# Tuning a nanobody against a bacterial glycosyltransferase family 1 protein

The target was a bacterial glycosyltransferase family 1 protein: MRRRFMVCVDNRGYESSLEIRKLYEVLIDRVVEKHHQVRVIDESGEDYLYPEKFFAPVRLPHVTKEKLELMSA

The starting nanobody, numbered sequentially along its chain, was: EVQLVESGGGVVQPGGSLRLSCAASGFAIEDYSMYWYRQAAGIERELIARINVVGRLSYVDSVKGRFTISRDNSENTMYLQMNSLRAEDTGLYYCAKRESGGPDDPPEYIWGQGTLVTVSS

Structure prediction before any mutation:
């Protein structure tokens, strides 16, 4: 399953699971994106469906993306 | 049909080893968090090990260093290698898959039938 990083810009109602201004891995899932949701590996280490509006896209240099992926493995 | 079938349980002496298998059908195990639970008589099921969607492993303290979760994607099978077994490891071992949902939704799992592990002298 393909992955990207997004930054959390809203955590209302989910303050124990998401931290504002932190990067999260998002699993690319076109089905849930059509319903305005994103599939996110949150602070628990599990993947859940969150409102798309809680996240903003981020463009990462290749080396930064690689280092972040190693940290989450 | 999504199904999970555990195997590999048996009777073993303390200090022994067993390898459990969880054969999955109807989905690819590499795309989901997968879990091992165990249940001793008269006790609720206990999570013991997890491999999440990015391959990160997690164990409860009582099995760390003794149990190893792994998967073989070509066989669509997850494993639990159990070493240095103790009497308290006796129980029915289940594999599970969590259905995707919101963080506030009640968790829904697909379970196997379980495989019995008995550690006795």

All structures and binding effects described here came from computation, not experiment.

The first step changed the binder's leucine 57 to isoleucine in CDR2 and aspartate 104 to leucine in CDR3. The modelled interaction got stronger, and this design became the current lead. Position 57 made no lasting contact either way, but Leu104 rested against the target's Tyr14, which the aspartate had only grazed. Binder Ser33 also gained a hydrogen bond to target Asp47. A greasy side chain plausibly suited the aromatic ring, though neither swap was tested alone.

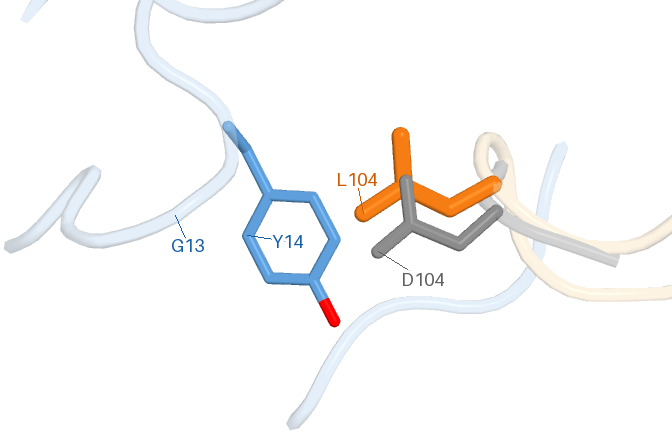
Aspartate 104 to leucine beside target Gly13 and Tyr14, with the old side chain gray, the new one orange and target residues blue. These views use one predicted model apiece and draw its polar contacts as dashes; the text follows the consensus of the predictions, so the two can differ.

Next came aspartate 31 to isoleucine in CDR1 and valine 53 to aspartate in CDR2. The pair badly underperformed the current lead in silico. Binder Asp31 had contacted target Met1 and Arg39, while Val53 had nestled against target Leu27, Ile41 and Asp47. The variant could not be placed reliably, but a negative charge would probably be unwelcome beside two hydrophobic residues and an acid.

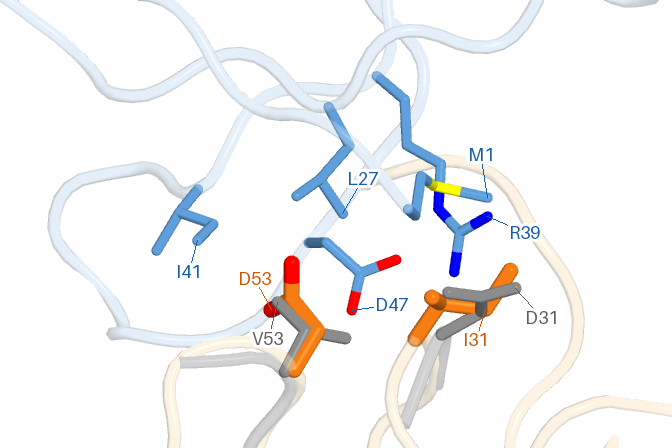
Aspartate 31 to isoleucine and valine 53 to aspartate, overlaid on the earlier pose near target Met1, Leu27, Arg39, Ile41 and Asp47.

Changing arginine 98 to phenylalanine and proline 103 to lysine, both in CDR3, was expected to hurt greatly. Binder Arg98 had formed a salt bridge with target Asp47, hydrogen-bonded to its backbone and leaned on target Tyr48. Binder Pro103 had sat against the target's Tyr14, Tyr48 and Tyr50. No dependable binding arrangement emerged, and either swap could have been responsible.

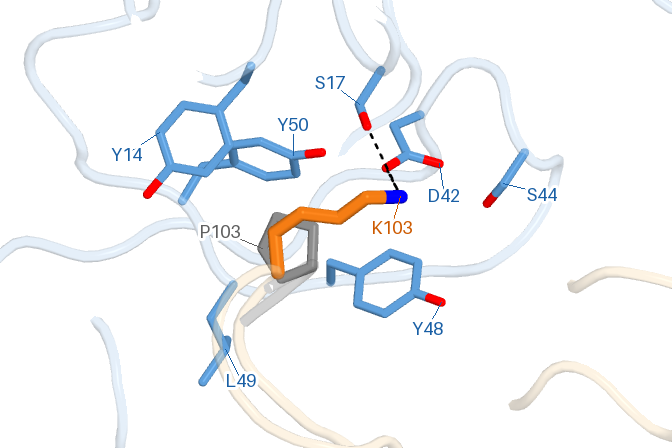
Proline 103 to lysine among target residues including Tyr14, Tyr48 and Tyr50.

With serine 33 to tyrosine in CDR1 and proline 103 to leucine, the modelled interaction got much weaker. Binder Ser33 had hydrogen-bonded to target Glu46 and Asp47. A bulky ring may not have fitted there, or leucine may have matched the target's tyrosines less well than compact proline. The variant's placement was too uncertain to tell.

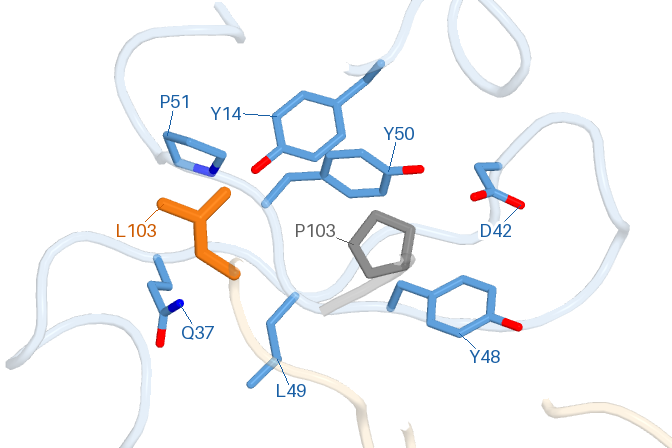
Proline 103 to leucine, overlaid on the earlier pose near target Tyr14, Tyr48 and Tyr50.

The following step combined tyrosine 32 to glutamate in CDR1 with glycine 102 to alanine in CDR3, and it underperformed in silico. Position 32 lost a faint contact with target Arg39, and position 102 lost one with target Leu49. Binder Leu104 also stopped packing against target Tyr14, which may have outweighed new hydrogen bonds from binder Arg50 and Arg56 to the target's backbone.

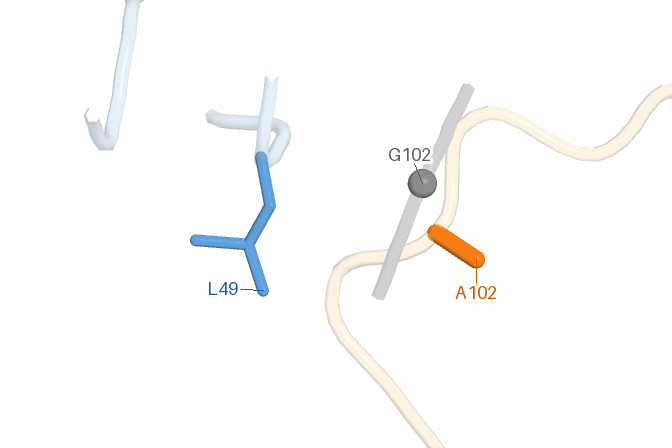
Glycine 102 to alanine beside target Leu49.

Swapping tyrosine 35 to methionine in CDR1 and asparagine 52 to glycine in CDR2 left predicted binding about the same, so the current lead stayed. The binder gave up hydrogen bonds from Tyr35 to target Glu46, from Asn52 to the backbone of target Gly45, and from Ser33 to target Asp47. These bonds apparently added little overall, perhaps because water can satisfy the same groups.

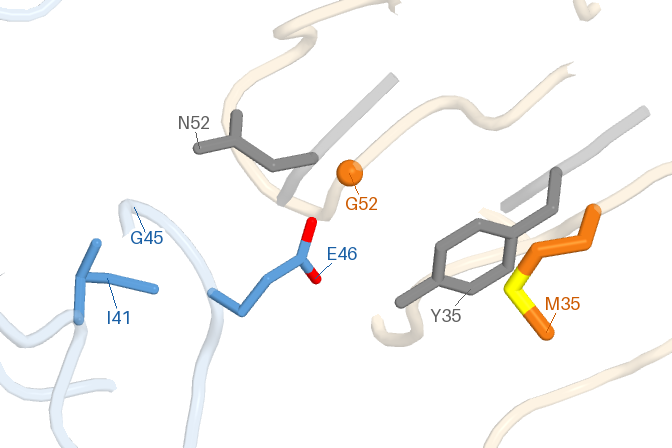
Tyrosine 35 to methionine and asparagine 52 to glycine near target Ile41, Gly45 and Glu46.

Valine 54 to glutamate in CDR2, paired with arginine 98 to leucine, was expected to hurt severely. Binder Val54 had lain against target Arg3 and Ile41, and leucine at 98 could not reproduce the salt bridge to target Asp47. With no trustworthy model of the complex, the damage could not be assigned to either swap.

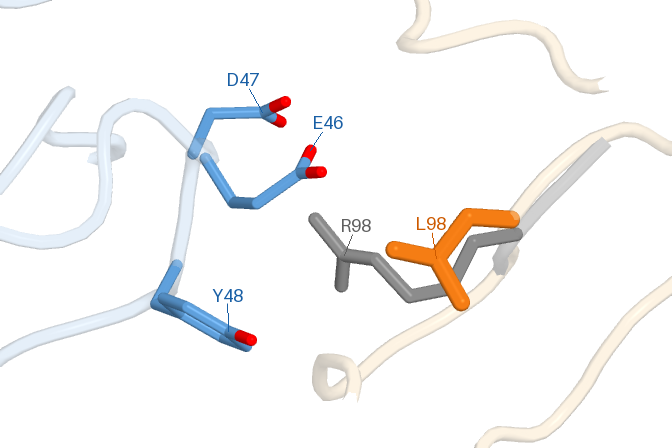
Arginine 98 to leucine, overlaid on the earlier pose near target Glu46, Asp47 and Tyr48.

On its own, valine 54 to alanine made little difference in silico and was not kept. The smaller side chain only brushed target Arg3, Glu25 and Ile41, suggesting that valine's closer packing was dispensable.

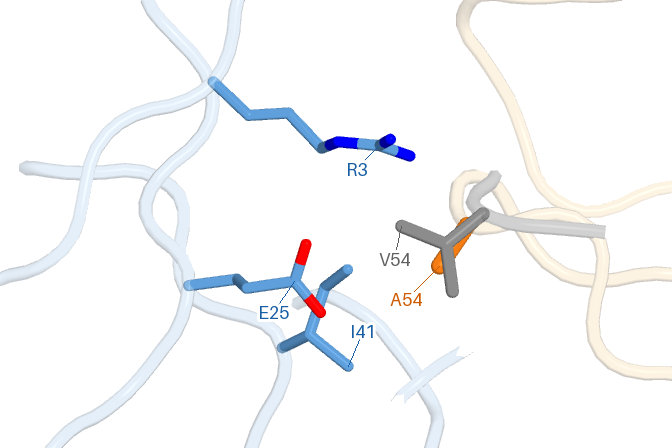
Valine 54 to alanine near target Arg3, Glu25 and Ile41.

Aspartate 31 to phenylalanine also came out level with the current lead in silico. The ring still lay against target Met1, but this position's hydrogen bonds to Met1 and to target Arg39 disappeared, as did the one from binder Ser33 to target Asp47. Tolerance of a large hydrophobic residue here cast suspicion on Asp53 in the earlier double swap.

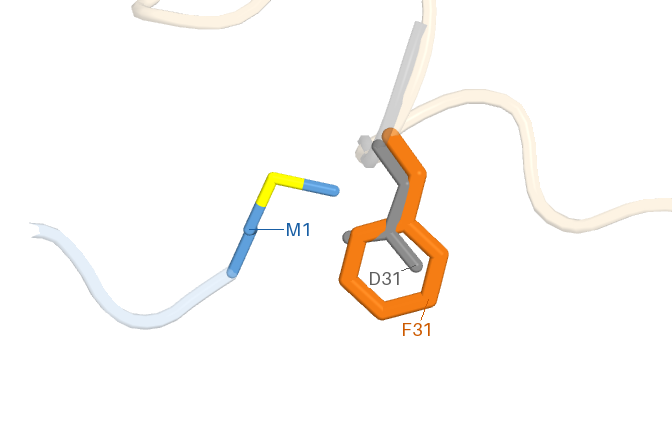
Aspartate 31 to phenylalanine beside target Met1.

The single swap of arginine 98 to methionine made the modelled interaction far weaker. Methionine is long and flexible, but it lacks the charge and hydrogen-bond donors that had engaged target Asp47, and no convincing complex was found. Replacing this arginine was enough by itself to undo the predicted interface.

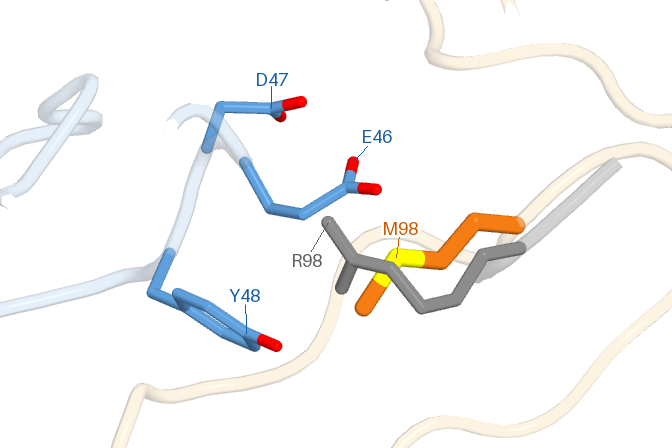
Arginine 98 to methionine, overlaid on the earlier pose near target Glu46, Asp47 and Tyr48.

Arginine 98 to asparagine underperformed by a wide margin in silico, again leaving the binder without a reliable placement. Asparagine can donate hydrogen bonds but is short and neutral. The site around target Asp47 and Tyr48 therefore seemed to need arginine's charge, probably along with its reach.

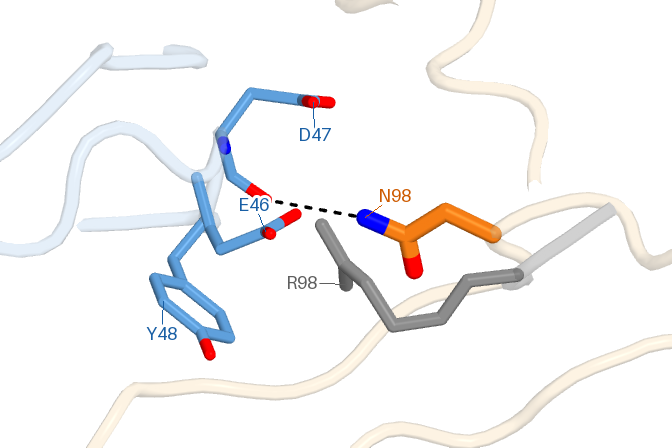
Arginine 98 to asparagine near target Glu46, Asp47 and Tyr48.

Changing aspartate 31 to asparagine was expected to neither help nor hurt, and the current lead stood. Binder Asn31 kept both the packing on target Met1 and the hydrogen bond to its backbone. Its link to target Arg39 was lost, as was binder Ser33's to target Asp47. A negative charge at 31 appeared unnecessary.

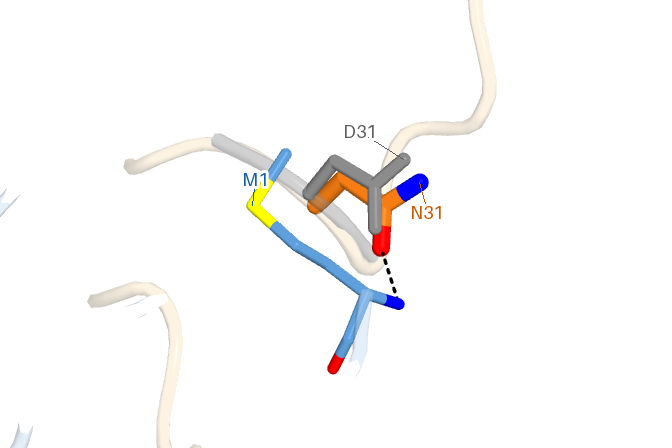
Aspartate 31 to asparagine beside target Met1.

Glycine 101 to glutamate, in CDR3, outperformed the current lead in silico and was carried forward. The main-chain hydrogen bond with target Leu49 survived, while the new side chain packed against that leucine and formed a salt bridge with target Arg39. Adding a charge pair without sacrificing the backbone contact probably explained the gain. Elsewhere, binder Val53 reached target Met1, and binder Arg56 bonded to the backbone of target Glu69 while nearing the similarly charged target Arg3.

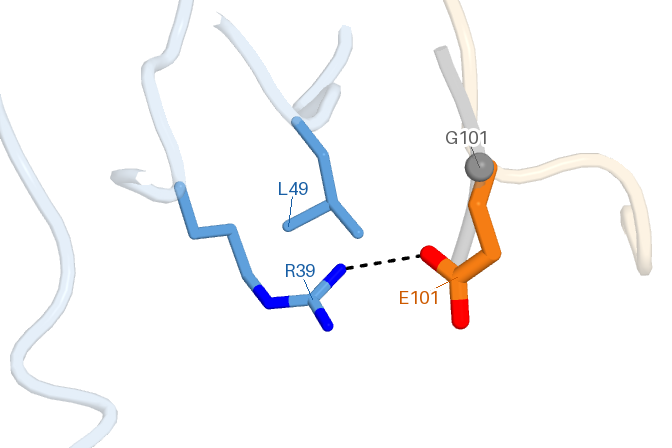
Glycine 101 to glutamate with target Arg39 and Leu49.

After a swap of tyrosine 35 to lysine, the modelled interaction got stronger, making this the current lead. The tyrosine had touched and hydrogen-bonded to target Glu46, whereas lysine formed a salt bridge with it. Since neutral methionine had changed little as part of an earlier pair, the positive charge was the likely advantage.

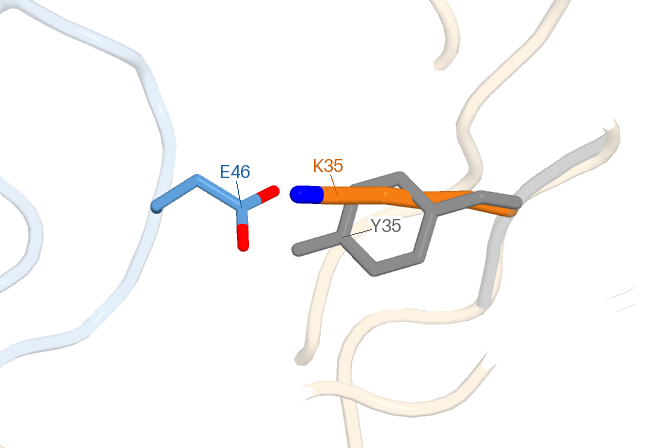
Tyrosine 35 to lysine beside target Glu46.

Glycine 102 to serine left the modelled interaction essentially unchanged and was set aside. Glycine had skimmed target Tyr48 and Leu49, and serine skimmed only Tyr48, its hydroxyl finding no steady partner on the target.

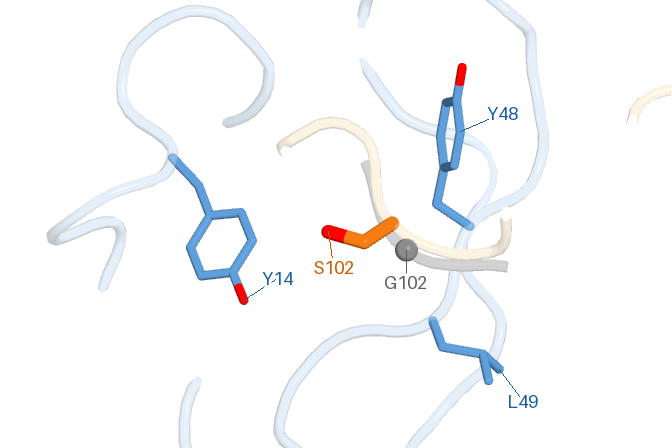
Glycine 102 to serine near target Tyr14, Tyr48 and Leu49.

Arginine 50 to serine, in CDR2, was expected to hurt. It removed a salt bridge to target Glu46, and binder Val53 lost its contact with target Met1. Even with binder Lys35 present, that glutamate seemed to benefit from another positive partner.

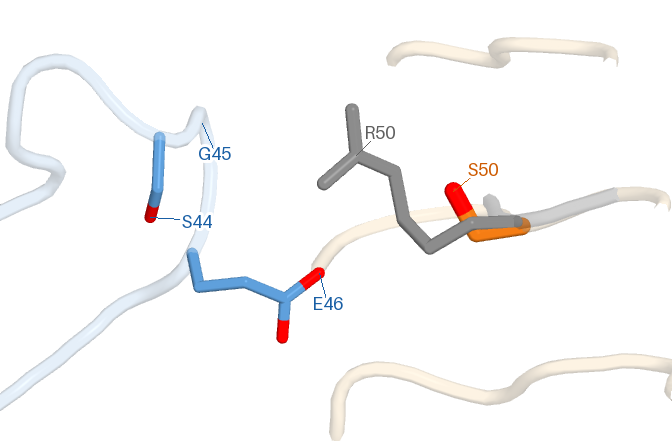
Arginine 50 to serine near target Ser44, Gly45 and Glu46.

The best design carried leucine 57 to isoleucine, aspartate 104 to leucine, glycine 101 to glutamate and tyrosine 35 to lysine, and it far outperformed the starting nanobody in silico. Its sequence was: EVQLVESGGGVVQPGGSLRLSCAASGFAIEDYSMKWYRQAAGIERELIARINVVGRISYVDSVKGRFTISRDNSENTMYLQMNSLRAEDTGLYYCAKRESEGPLDPPEYIWGQGTLVTVSS

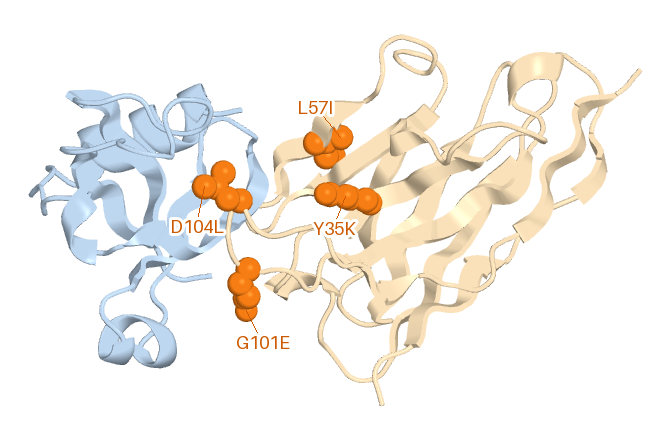
The whole final complex, with the target pale blue, the binder pale orange and side chains that differ from the start as orange spheres.

Overall, the predictions favored a binder that met the target's Glu46 and Asp47 with positive charge, from Lys35, Arg50 and above all Arg98. They also favored glutamate at binder position 101, pairing with target Arg39 while keeping its backbone bond to target Leu49. Nonpolar contacts completed the preferred interface: binder Pro103 against the target's tyrosine cluster, Leu104 on target Tyr14, and Val53 against target Leu27 and Ile41, although these positions were only changed in paired swaps.

Binder positions 31, 52, 54 and 102 each accepted at least one substitution with little predicted effect. The clearest thing to avoid was a neutral replacement for Arg98, followed by the loss of Arg50. More tentatively, the predictions argued against an acid at binder position 53, a bulky residue at 33 and the replacement of Pro103.